# Mutating a helical minibinder against an Anaplasma folate-binding domain protein

The site on this target, an aminomethyltransferase folate-binding domain-containing protein from Anaplasma, posed a mixed chemical problem. Leucine, valine and tyrosine side chains offered nonpolar surface, but they lay among lysines, arginines and polar loop backbone. A binder had to cover the oily patches without stranding the polar groups beside them.

Target sequence: MFLSQSRGVIKVSGADAAKFLHNITTNDVLQMESPSAVYNLILNSKGRFLFDFFLIKCDKHFLLDCEREAITPIIELLRLYRVVLKVKIKSCDEYSVALDTKQRLGDSGYTKTLEDGTIVFQDPRCVNIGVRYIVPNTSSVQYDMPTLQTNTEYSMLRMVNTIPNCATDMVSGESFPLHFGLDKLNAISHTKGCYTGQEVVARMHRIGAKKTLRTVFSESGISLPQTGEIFVNQQCVGEMITSTENWGLCMLETSKLPTGYVDLSIGDIKLTLQS

Starting 74-residue minibinder: DDDDDDELEEDLREFESGGLSLHITNFLLAAAYERRAKVRKKLKKDPSKDNKKALKRYERIIAALKKGKKKAEQ

Predicted complex (target, then binder):
């Protein structure tokens, strides 16, 4: 178990908290049991990505496990709803977020509270990426500082499971969540009522996204470049989004992906497309 | 209290602007109508200055949201 240094926690409480979150986020908040966790997004009205986070339902409130740098922007975005709704939204500096990639609790989003108030939940994106902990500063729960090796191993585990780091891999206000496979990561309910940006998401889901995030790797073990165009023969079919060692996430144009082809390259490096 | 009034005036201007999506505007209108109905019930039992102020607040919110909705539909 190791600290996730980039994460912070927002608390949302009040009689209207569930209704509020349900109307502004992409997942089905009203169907959540207490306790449980879902992966969730906030989009703009044009269906473009703004923020991702884990939403944890507790007995009397919700917690958001989000990028620390997103806390102030999220609170500012949501301030107008407090004019009409009974909600309170605040940063919770009394919590830390820790990860354990080797533990499995149960199904996606399975959540429990430990005796000391620590919340543990199965990562709702994928059971193979492990569990997450929301640790109060009064807790006796022990976690290590991350090392270069632990960070590299976590990045590779994300890439094997086609999980982007949205804060670094997506462009806020520009990227579409369906290009990055966020619906395959359980971020989006296609059967709930209306939410901000839903019309664009629903249309893209119905028609099919023109490009998709895919996992690639070098079988020879050569380290992949962080950026660059990806080719089939001499035709550009996409670009590298991010890489760790010999693994990468790339954005490929759906219509240009050959059936049965494995002859992708970036520079002089041969790439294998993960199925 | 004086800071709350200033924030309300700025929020009402944003509601009136037509810049909010119809989804957000309709959601806030439905919530404001529900809150107004609750305050009206309280006023029947307790016609205090505080309950009268609450009613006036929701009437202003509803009026601003309706104006913004009309702009957004144009």
């Amino acid at each position: 178990m190791f600290l996730s240094q980039s994460r912070g926690v927002i608390k949302v409480s009040g009689a209207d908290a569930a209704k509020f979150l349900h109307n502004i986020t992409t997942n089905d908040v009203l169907q959540m049991e207490s306790p449980s966790a879902v992966y969730n997004l906030i989009l703009n009205s044009k269906g473009r990505f703004l923020f991702d986070f884990f939403l944890i339902k507790c007995d009397k409130h919700f917690l958001l496990d989000c990028e620390r740098e997103a806390i102030t922007p999220i609170i500012e975005l949501l301030r107008l709803y407090r004019v009409v709704l009974k909600v309170k939204i605040k940063s919770c500096d009394e919590y830390s977020v820790a990860l354990d990639t080797k533990q499995r609790l149960g199904d996606s989003g399975y959540t429990k509270t430990l005796e000391d108030g620590t919340i543990v939940f199965q990562d709702p994106r994928c059971v193979n990426i492990g569990v997450r902990y929301i640790v109060p500063n009064t807790s006796s729960v022990q976690y290590d500082m991350p090392t270069l090796q632990t960070n590299t191993e976590y990045s590779m585990l994300r890439m094997v499971n086609t999980i982007p780091n949205c804060a670094t891999d997506m462009v806020s206000g520009e990227s579409f969540p369906l290009h990055f496979g966020l619906d395959k990561l359980n971020a989006i309910s296609h059967t709930k009522g209306c939410y901000t940006g839903q019309e664009v998401v629903a249309r893209m889901h119905r028609i099919g996204a023109k490009k998709t995030l895919r996992t690639v790797f070098s079988e020879s073990g050569i380290s992949l470049p962080q950026t660059g165009e990806i080719f089939v023969n001499q035709q550009c079919v996409g670009e590298m989004i991010t890489s760790t060692e010999n693994w990468g996430l790339c954005m490929l144009e759906t219509s240009k992906l050959p059936t049965g082809y494995v002859d992708l390259s970036i520079g002089d490096i041969k790439l294998t497309l993960q199925s | 209290d004086d800071d709350d009034d200033d924030e309300l005036e700025e929020d009402l201007r944003e509601f009136e602007s037509g810049g909010l999506s119809l989804h957000i505007t309709n959601f806030l209108l439905a919530a404001a109508y529900e809150r107004r109905a609750k305050v009206r019930k309280k006023l029947k039992k307790d016609p205090s200055k505080d309950n009268k102020k609450a009613l006036k607040r929701y009437e202003r919110i509803i009026a601003a949201l309706k104006k913004g909705k009309k702009k957004a539909e144009q």

All structures and effects on binding were computed rather than measured, and may be mistaken. Each variant was made from, and compared with, the template, meaning the best design up to that point.

## L28V

Leu28, in the binder's second helix, rested against target Tyr81 and Val84. Shortening it to valine was predicted to be deleterious. The variant had no reliable placement on the target, so its contacts could not be read. Valine branches next to the backbone, which may have suited this helical position poorly.

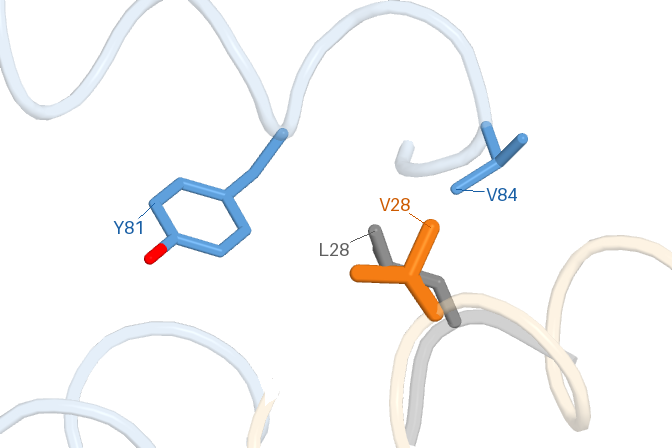
L28V near target Tyr81 and Val84, with the old side chain gray, the new one orange and target residues blue. These views use one predicted model apiece and draw its polar contacts as dashes; the text counts only contacts that most of the models share.

## F27L

Binder Phe27, also in helix 2, lay against target Lys19, Asn23, Tyr81 and Leu85. Leucine here was expected to reduce affinity. The binding geometry became uncertain, perhaps because leucine could not span the surface that the ring had covered.

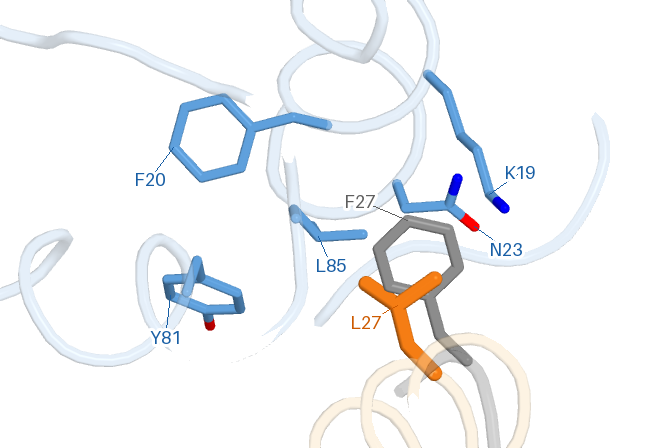
F27L among target Lys19, Phe20, Asn23, Tyr81 and Leu85.

## L28G

Glycine removed the binder's Leu28 side chain from its place against target Tyr81 and Val84. This was predicted to be beneficial, and the variant became the template.

Gly28 only grazed target Val83 and Val84, but binder Ala32, Tyr58 and Ile61 now met Val84. Binder Asp11 and Ile61 lost their packing against target Val83, and binder Glu34 its salt bridge to target Lys19. Removing the side chain probably let helices 2 and 3 settle around Val84 in a way that neither leucine nor valine allowed.

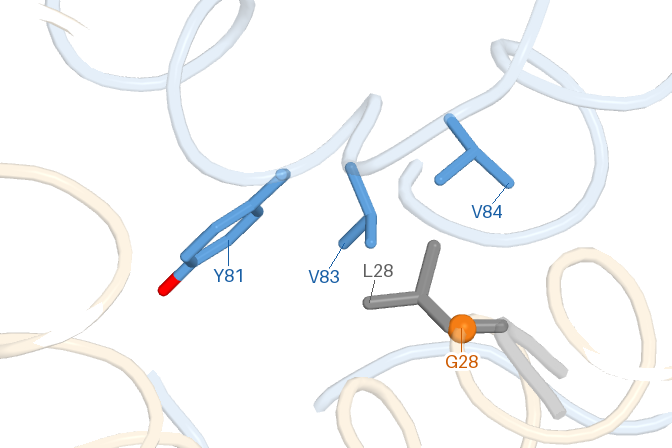
L28G beside target Tyr81, Val83 and Val84.

## E14I, S21N and A32M

Binder Glu14 in helix 1 touched target Leu80, loop residue Ser21 touched target Ser45, and Ala32 in helix 2 met target Val84. Together the mutations were predicted to be strongly deleterious. No dependable complex emerged. Larger side chains at 21 or 32 may have crowded the interface, but the effects could not be separated.

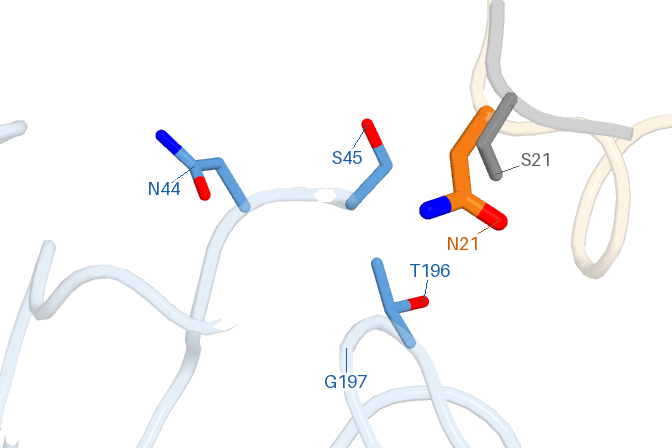
S21N, laid onto the template's pose, near target Asn44, Ser45, Thr196 and Gly197.

## I24L

The binder's Ile24, in helix 2, contacted Tyr81 and Ile24 of the target. Its isomer leucine was expected to reduce affinity sharply, and the binder's position became unclear. Since size and hydrophobicity hardly changed, the site of branching probably mattered.

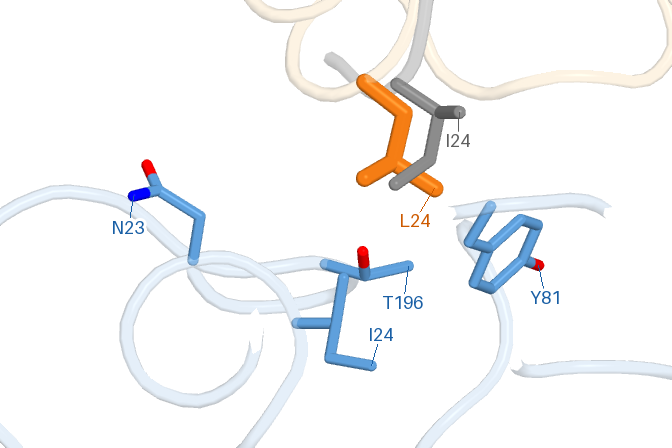
Binder I24L beside target Asn23, Ile24, Tyr81 and Thr196.

## E14T and F27L

Binder Glu14 leaned on target Leu80, while Phe27 now covered target Lys19, Phe20, Asn23 and Leu85. The pair of mutations was predicted to be deleterious.

Thr14 kept its contact, but Leu27 reached only Asn23. Binder His23 also parted from target Thr196, and binder Ala32 from target Val84. The missing ring was the likelier cause, given how F27L had fared alone.

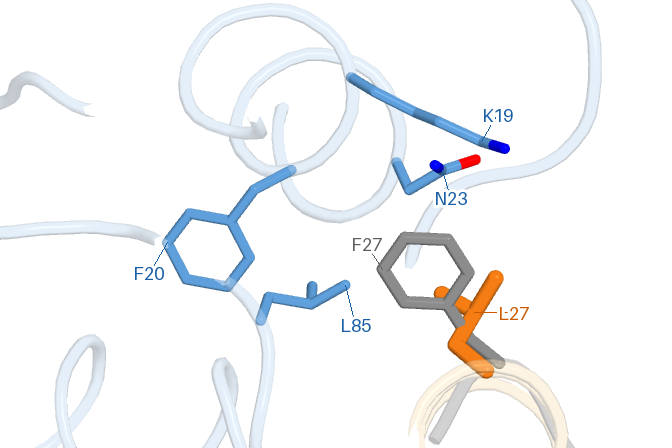
F27L with target Lys19, Phe20, Asn23 and Leu85.

## D11H

Asp11, in the binder's first helix, formed a salt bridge with target Arg79. Histidine was expected to enhance affinity and was carried forward. Its ring lay against both Arg79 and neighboring Leu80. An exposed salt bridge competes with water, so covering nonpolar surface may have been worth more than the charge pair.

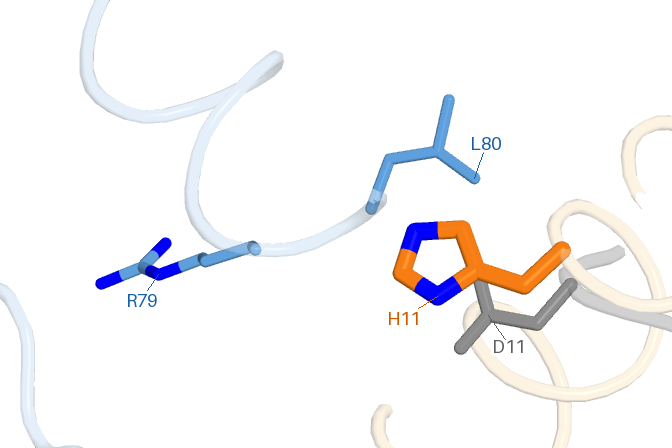
D11H beside target Arg79 and Leu80.

## S21Y

Ser21, in the loop before binder helix 2, made only glancing contact with target Ser45 and Thr196. Tyrosine was predicted to be highly deleterious.

The ring reached target Asn44, Ser45, Tyr81 and Thr196, and binder Leu20 also gained contact with Tyr81. These added contacts did not explain the result, although fitting the ring may have strained the loop or buried polar groups.

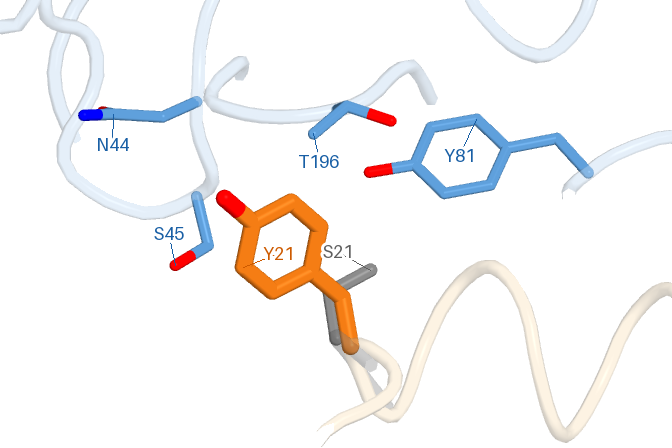
S21Y among target Asn44, Ser45, Tyr81 and Thr196.

## E14R and I24F

Binder Glu14 sat against target Leu80, and binder Ile24 against target Ile24 and Tyr81. Lower affinity was predicted for the double mutation.

Arg14 still touched Leu80, whereas Phe24 kept Tyr81 and exchanged target Ile24 for Val83. Binder Glu7 lost a salt bridge to target Arg82, and binder Phe27 left target Phe20. The larger ring may have shifted the helix, or arginine may have been unwelcome near a basic surface.

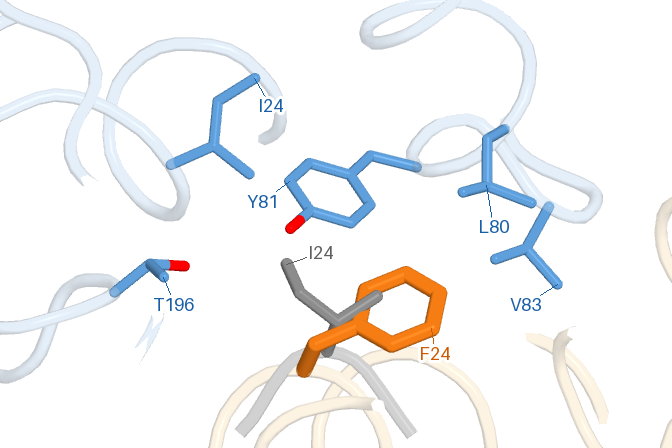
Binder I24F near target Ile24, Leu80, Tyr81 and Val83.

## F15I and A31F

Phe15 in binder helix 1 covered target Leu80 and Val83, and Ala31 in helix 2 touched target Leu85. This combination was expected to reduce affinity greatly. The complex could not be modelled with confidence. Losing one ring and forcing another into a close approach could each have contributed.

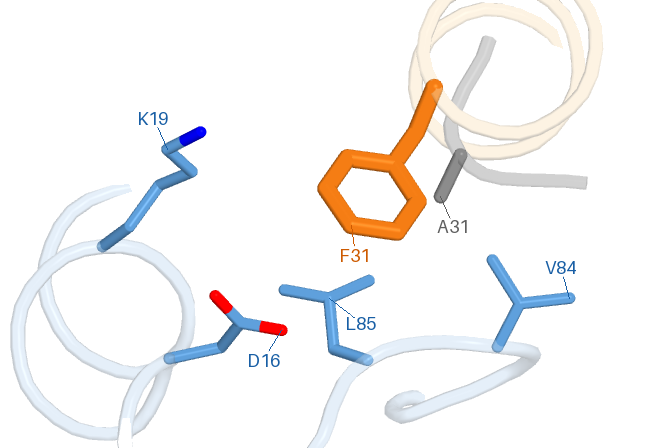
A31F near target Asp16, Lys19, Val84 and Leu85.

## S21R

Arginine replaced binder Ser21, which had brushed target Ser45 and Thr196. The predicted effect was strongly deleterious, and the binding mode was left unresolved. Alongside the tyrosine and asparagine variants, this suggested that the loop needed a small residue here.

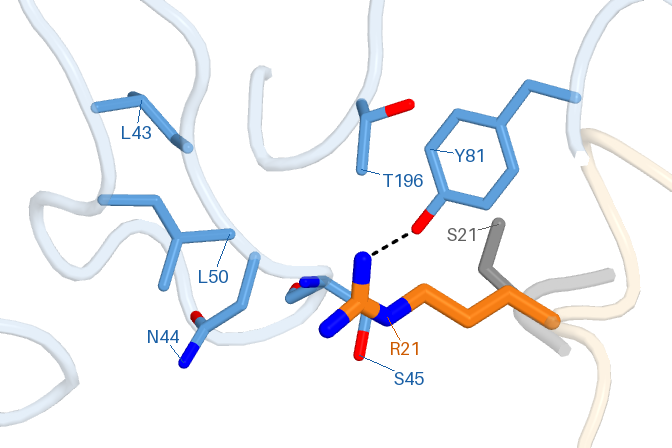
S21R near target Asn44, Ser45, Tyr81 and Thr196.

## F15M, I24F and L65Y

These mutations spanned all three binder helices. Phe15 had met target Leu80 and Val83, Ile24 had met target Ile24 and Tyr81, and Leu65 had just reached target Val83. A large loss of affinity was predicted, with no trustworthy arrangement of the two chains. I24F had appeared in an unfavorable variant before, but its share remained unknown.

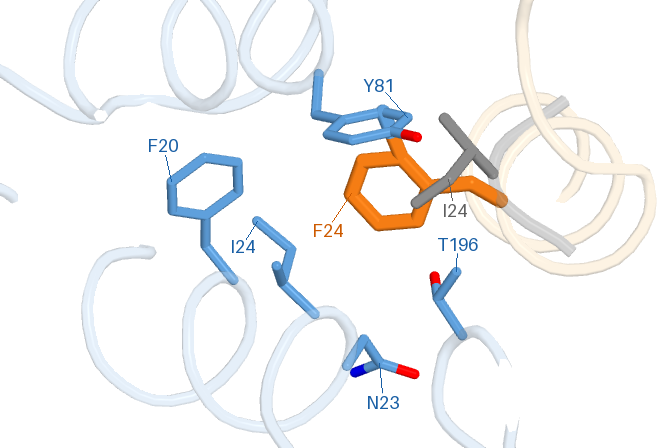
Binder I24F near target Phe20, Asn23, Ile24 and Tyr81.

## D3P and F15Y

Asp3, in the binder's N-terminal tail, had no lasting target contact, while Phe15 lay over target Leu80 and Val83. The two mutations were predicted to be beneficial and entered the template.

Tyr15 kept that packing and added a hydrogen bond to the Leu80 backbone. Pro3 skimmed target Arg79 and Arg82, and binder Asp1 gained salt bridges to both, plus a backbone hydrogen bond with Arg82. Binder Glu7 lost its bridge to Arg82, and binder Ala32 its contact with target Val84. The new hydroxyl, a tail stiffened by proline, or both may have helped.

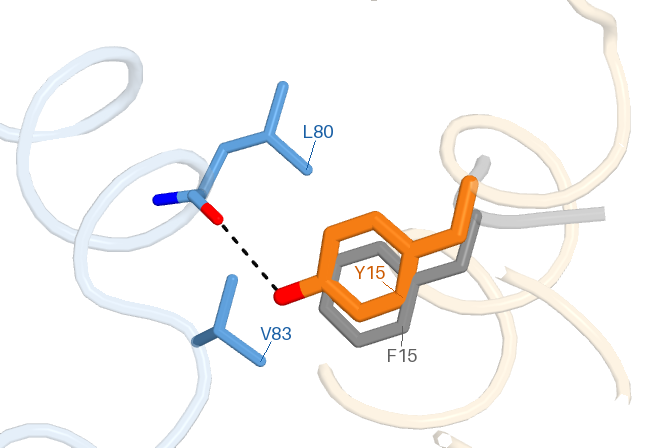
F15Y beside target Leu80 and Val83.

## D1W, F27S and I61P

Binder Asp1 paired with target Arg79 and Arg82, Phe27 covered target Lys19, Asn23 and Leu85, and Ile61 lightly touched target Val83 and Val84. Replacing all three was expected to reduce affinity severely. No credible docking remained. The lost charge, the lost ring and a proline within helix 3 were all plausible causes.

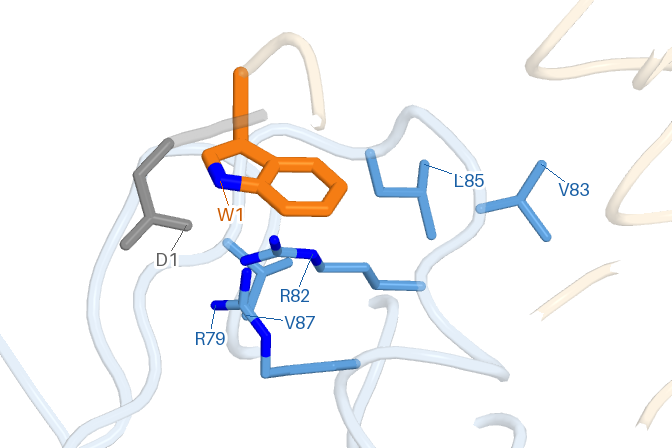
D1W, superimposed on the template's pose, near target Arg79, Arg82 and Val83.

## P3Y and H23F

Binder Pro3 lay at the edge of target Arg79 and Arg82. His23, in helix 2, hydrogen-bonded to the backbone and side chain of target Asn23 and nestled against target Cys194 and Tyr195. The variant was predicted to be strongly deleterious.

Phe23 still touched Asn23 and Cys194 but lost Tyr195 and the hydrogen bonds. Tyr3 bonded to the backbone of target Val83, while binder Asp1 let go of both arginines. Either set of polar losses could have been responsible.

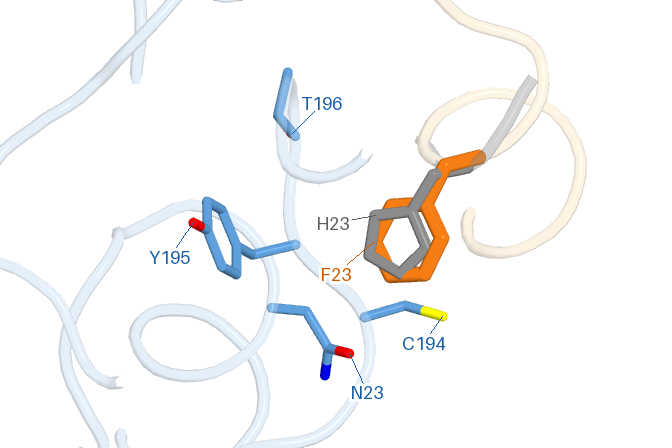
H23F beside target Asn23, Cys194, Tyr195 and Thr196.

## E16A, R35E and D46K

Binder Glu16 in helix 1 and Asp46 in a loop had no persistent target contacts. Arg35 in helix 2 touched target Val84 and hydrogen-bonded to its backbone, but also pressed against the positively charged target Lys86. Expected to enhance affinity, the three mutations were kept.

Glu35 still touched Val84, without the hydrogen bond. Relief of repulsion from Lys86 was a reasonable explanation, though the other mutations may have acted through the binder's fold or charge.

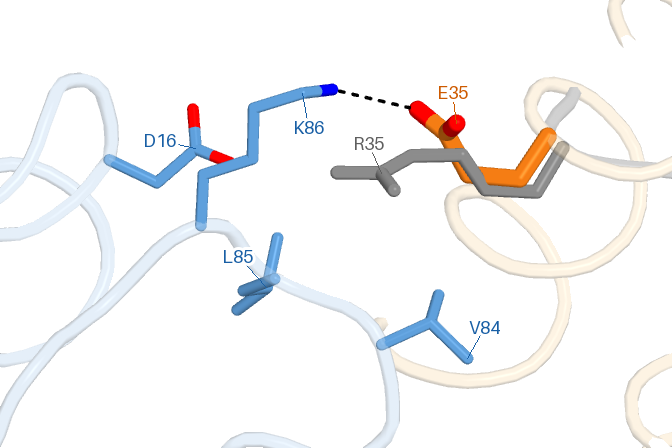
R35E near target Asp16, Val84, Leu85 and Lys86.

## H11Y, H23E and E35R

Binder His11 lay on target Arg79 and Leu80, His23 engaged target Asn23, Cys194 and Tyr195, and Glu35 touched target Val84. This set was predicted to be deleterious.

Tyr11 kept its packing and added a hydrogen bond to Arg79, and Arg35 regained its bond to the Val84 backbone. Glu23, however, retained only Cys194. Losing the histidine's interactions may have outweighed those gains, although no mutation was tested alone.

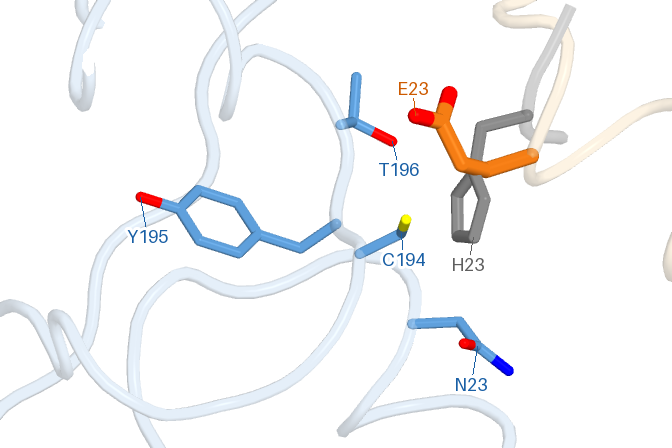
H23E beside target Asn23, Cys194, Tyr195 and Thr196.

## The final design and what the target favored

The best design carried D3P, D11H, F15Y, E16A, L28G, R35E and D46K. It was predicted to bind far better than the start, with a confidently modelled interface.

Final sequence: DDPDDDELEEHLREYASGGLSLHITNFGLAAAYEERAKVRKKLKKKPSKDNKKALKRYERIIAALKKGKKKAEQ

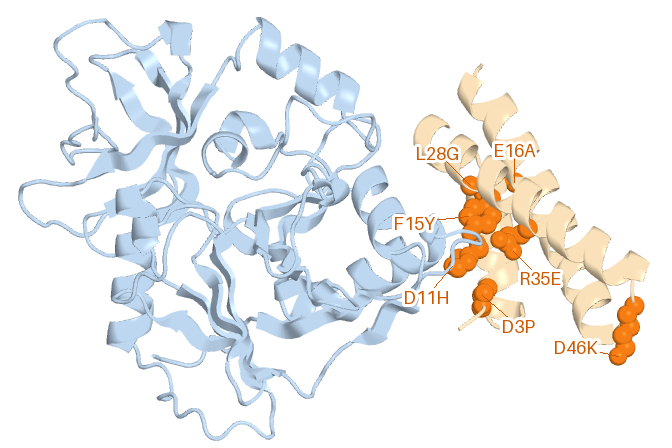
The final complex, with the target pale blue, the binder pale orange and side chains that differ from the start as orange spheres.

The predictions favored an interface built around binder helix 2: histidine at 23 to hydrogen-bond with target Asn23, isoleucine at 24 against target Ile24 and Tyr81, and an aromatic ring at 27 across target Lys19, Asn23 and Leu85. In helix 1 they favored histidine at 11 and tyrosine at 15 around target Leu80. Acidic residues at 1 and 7 complemented the target's arginines, and glutamate was preferred to arginine at 35. The evidence for positions 1, 15, 23 and 35 came from combined mutations, and for 7 from contacts alone.

Small residues appeared to matter too, with serine favored at 21, glycine at 28 and possibly alanine at 31 and 32. The predictions argued against enlarging position 21, reshaping 24, shrinking 27 or giving up the hydrogen bonds at 23, even when a variant gained other contacts in return.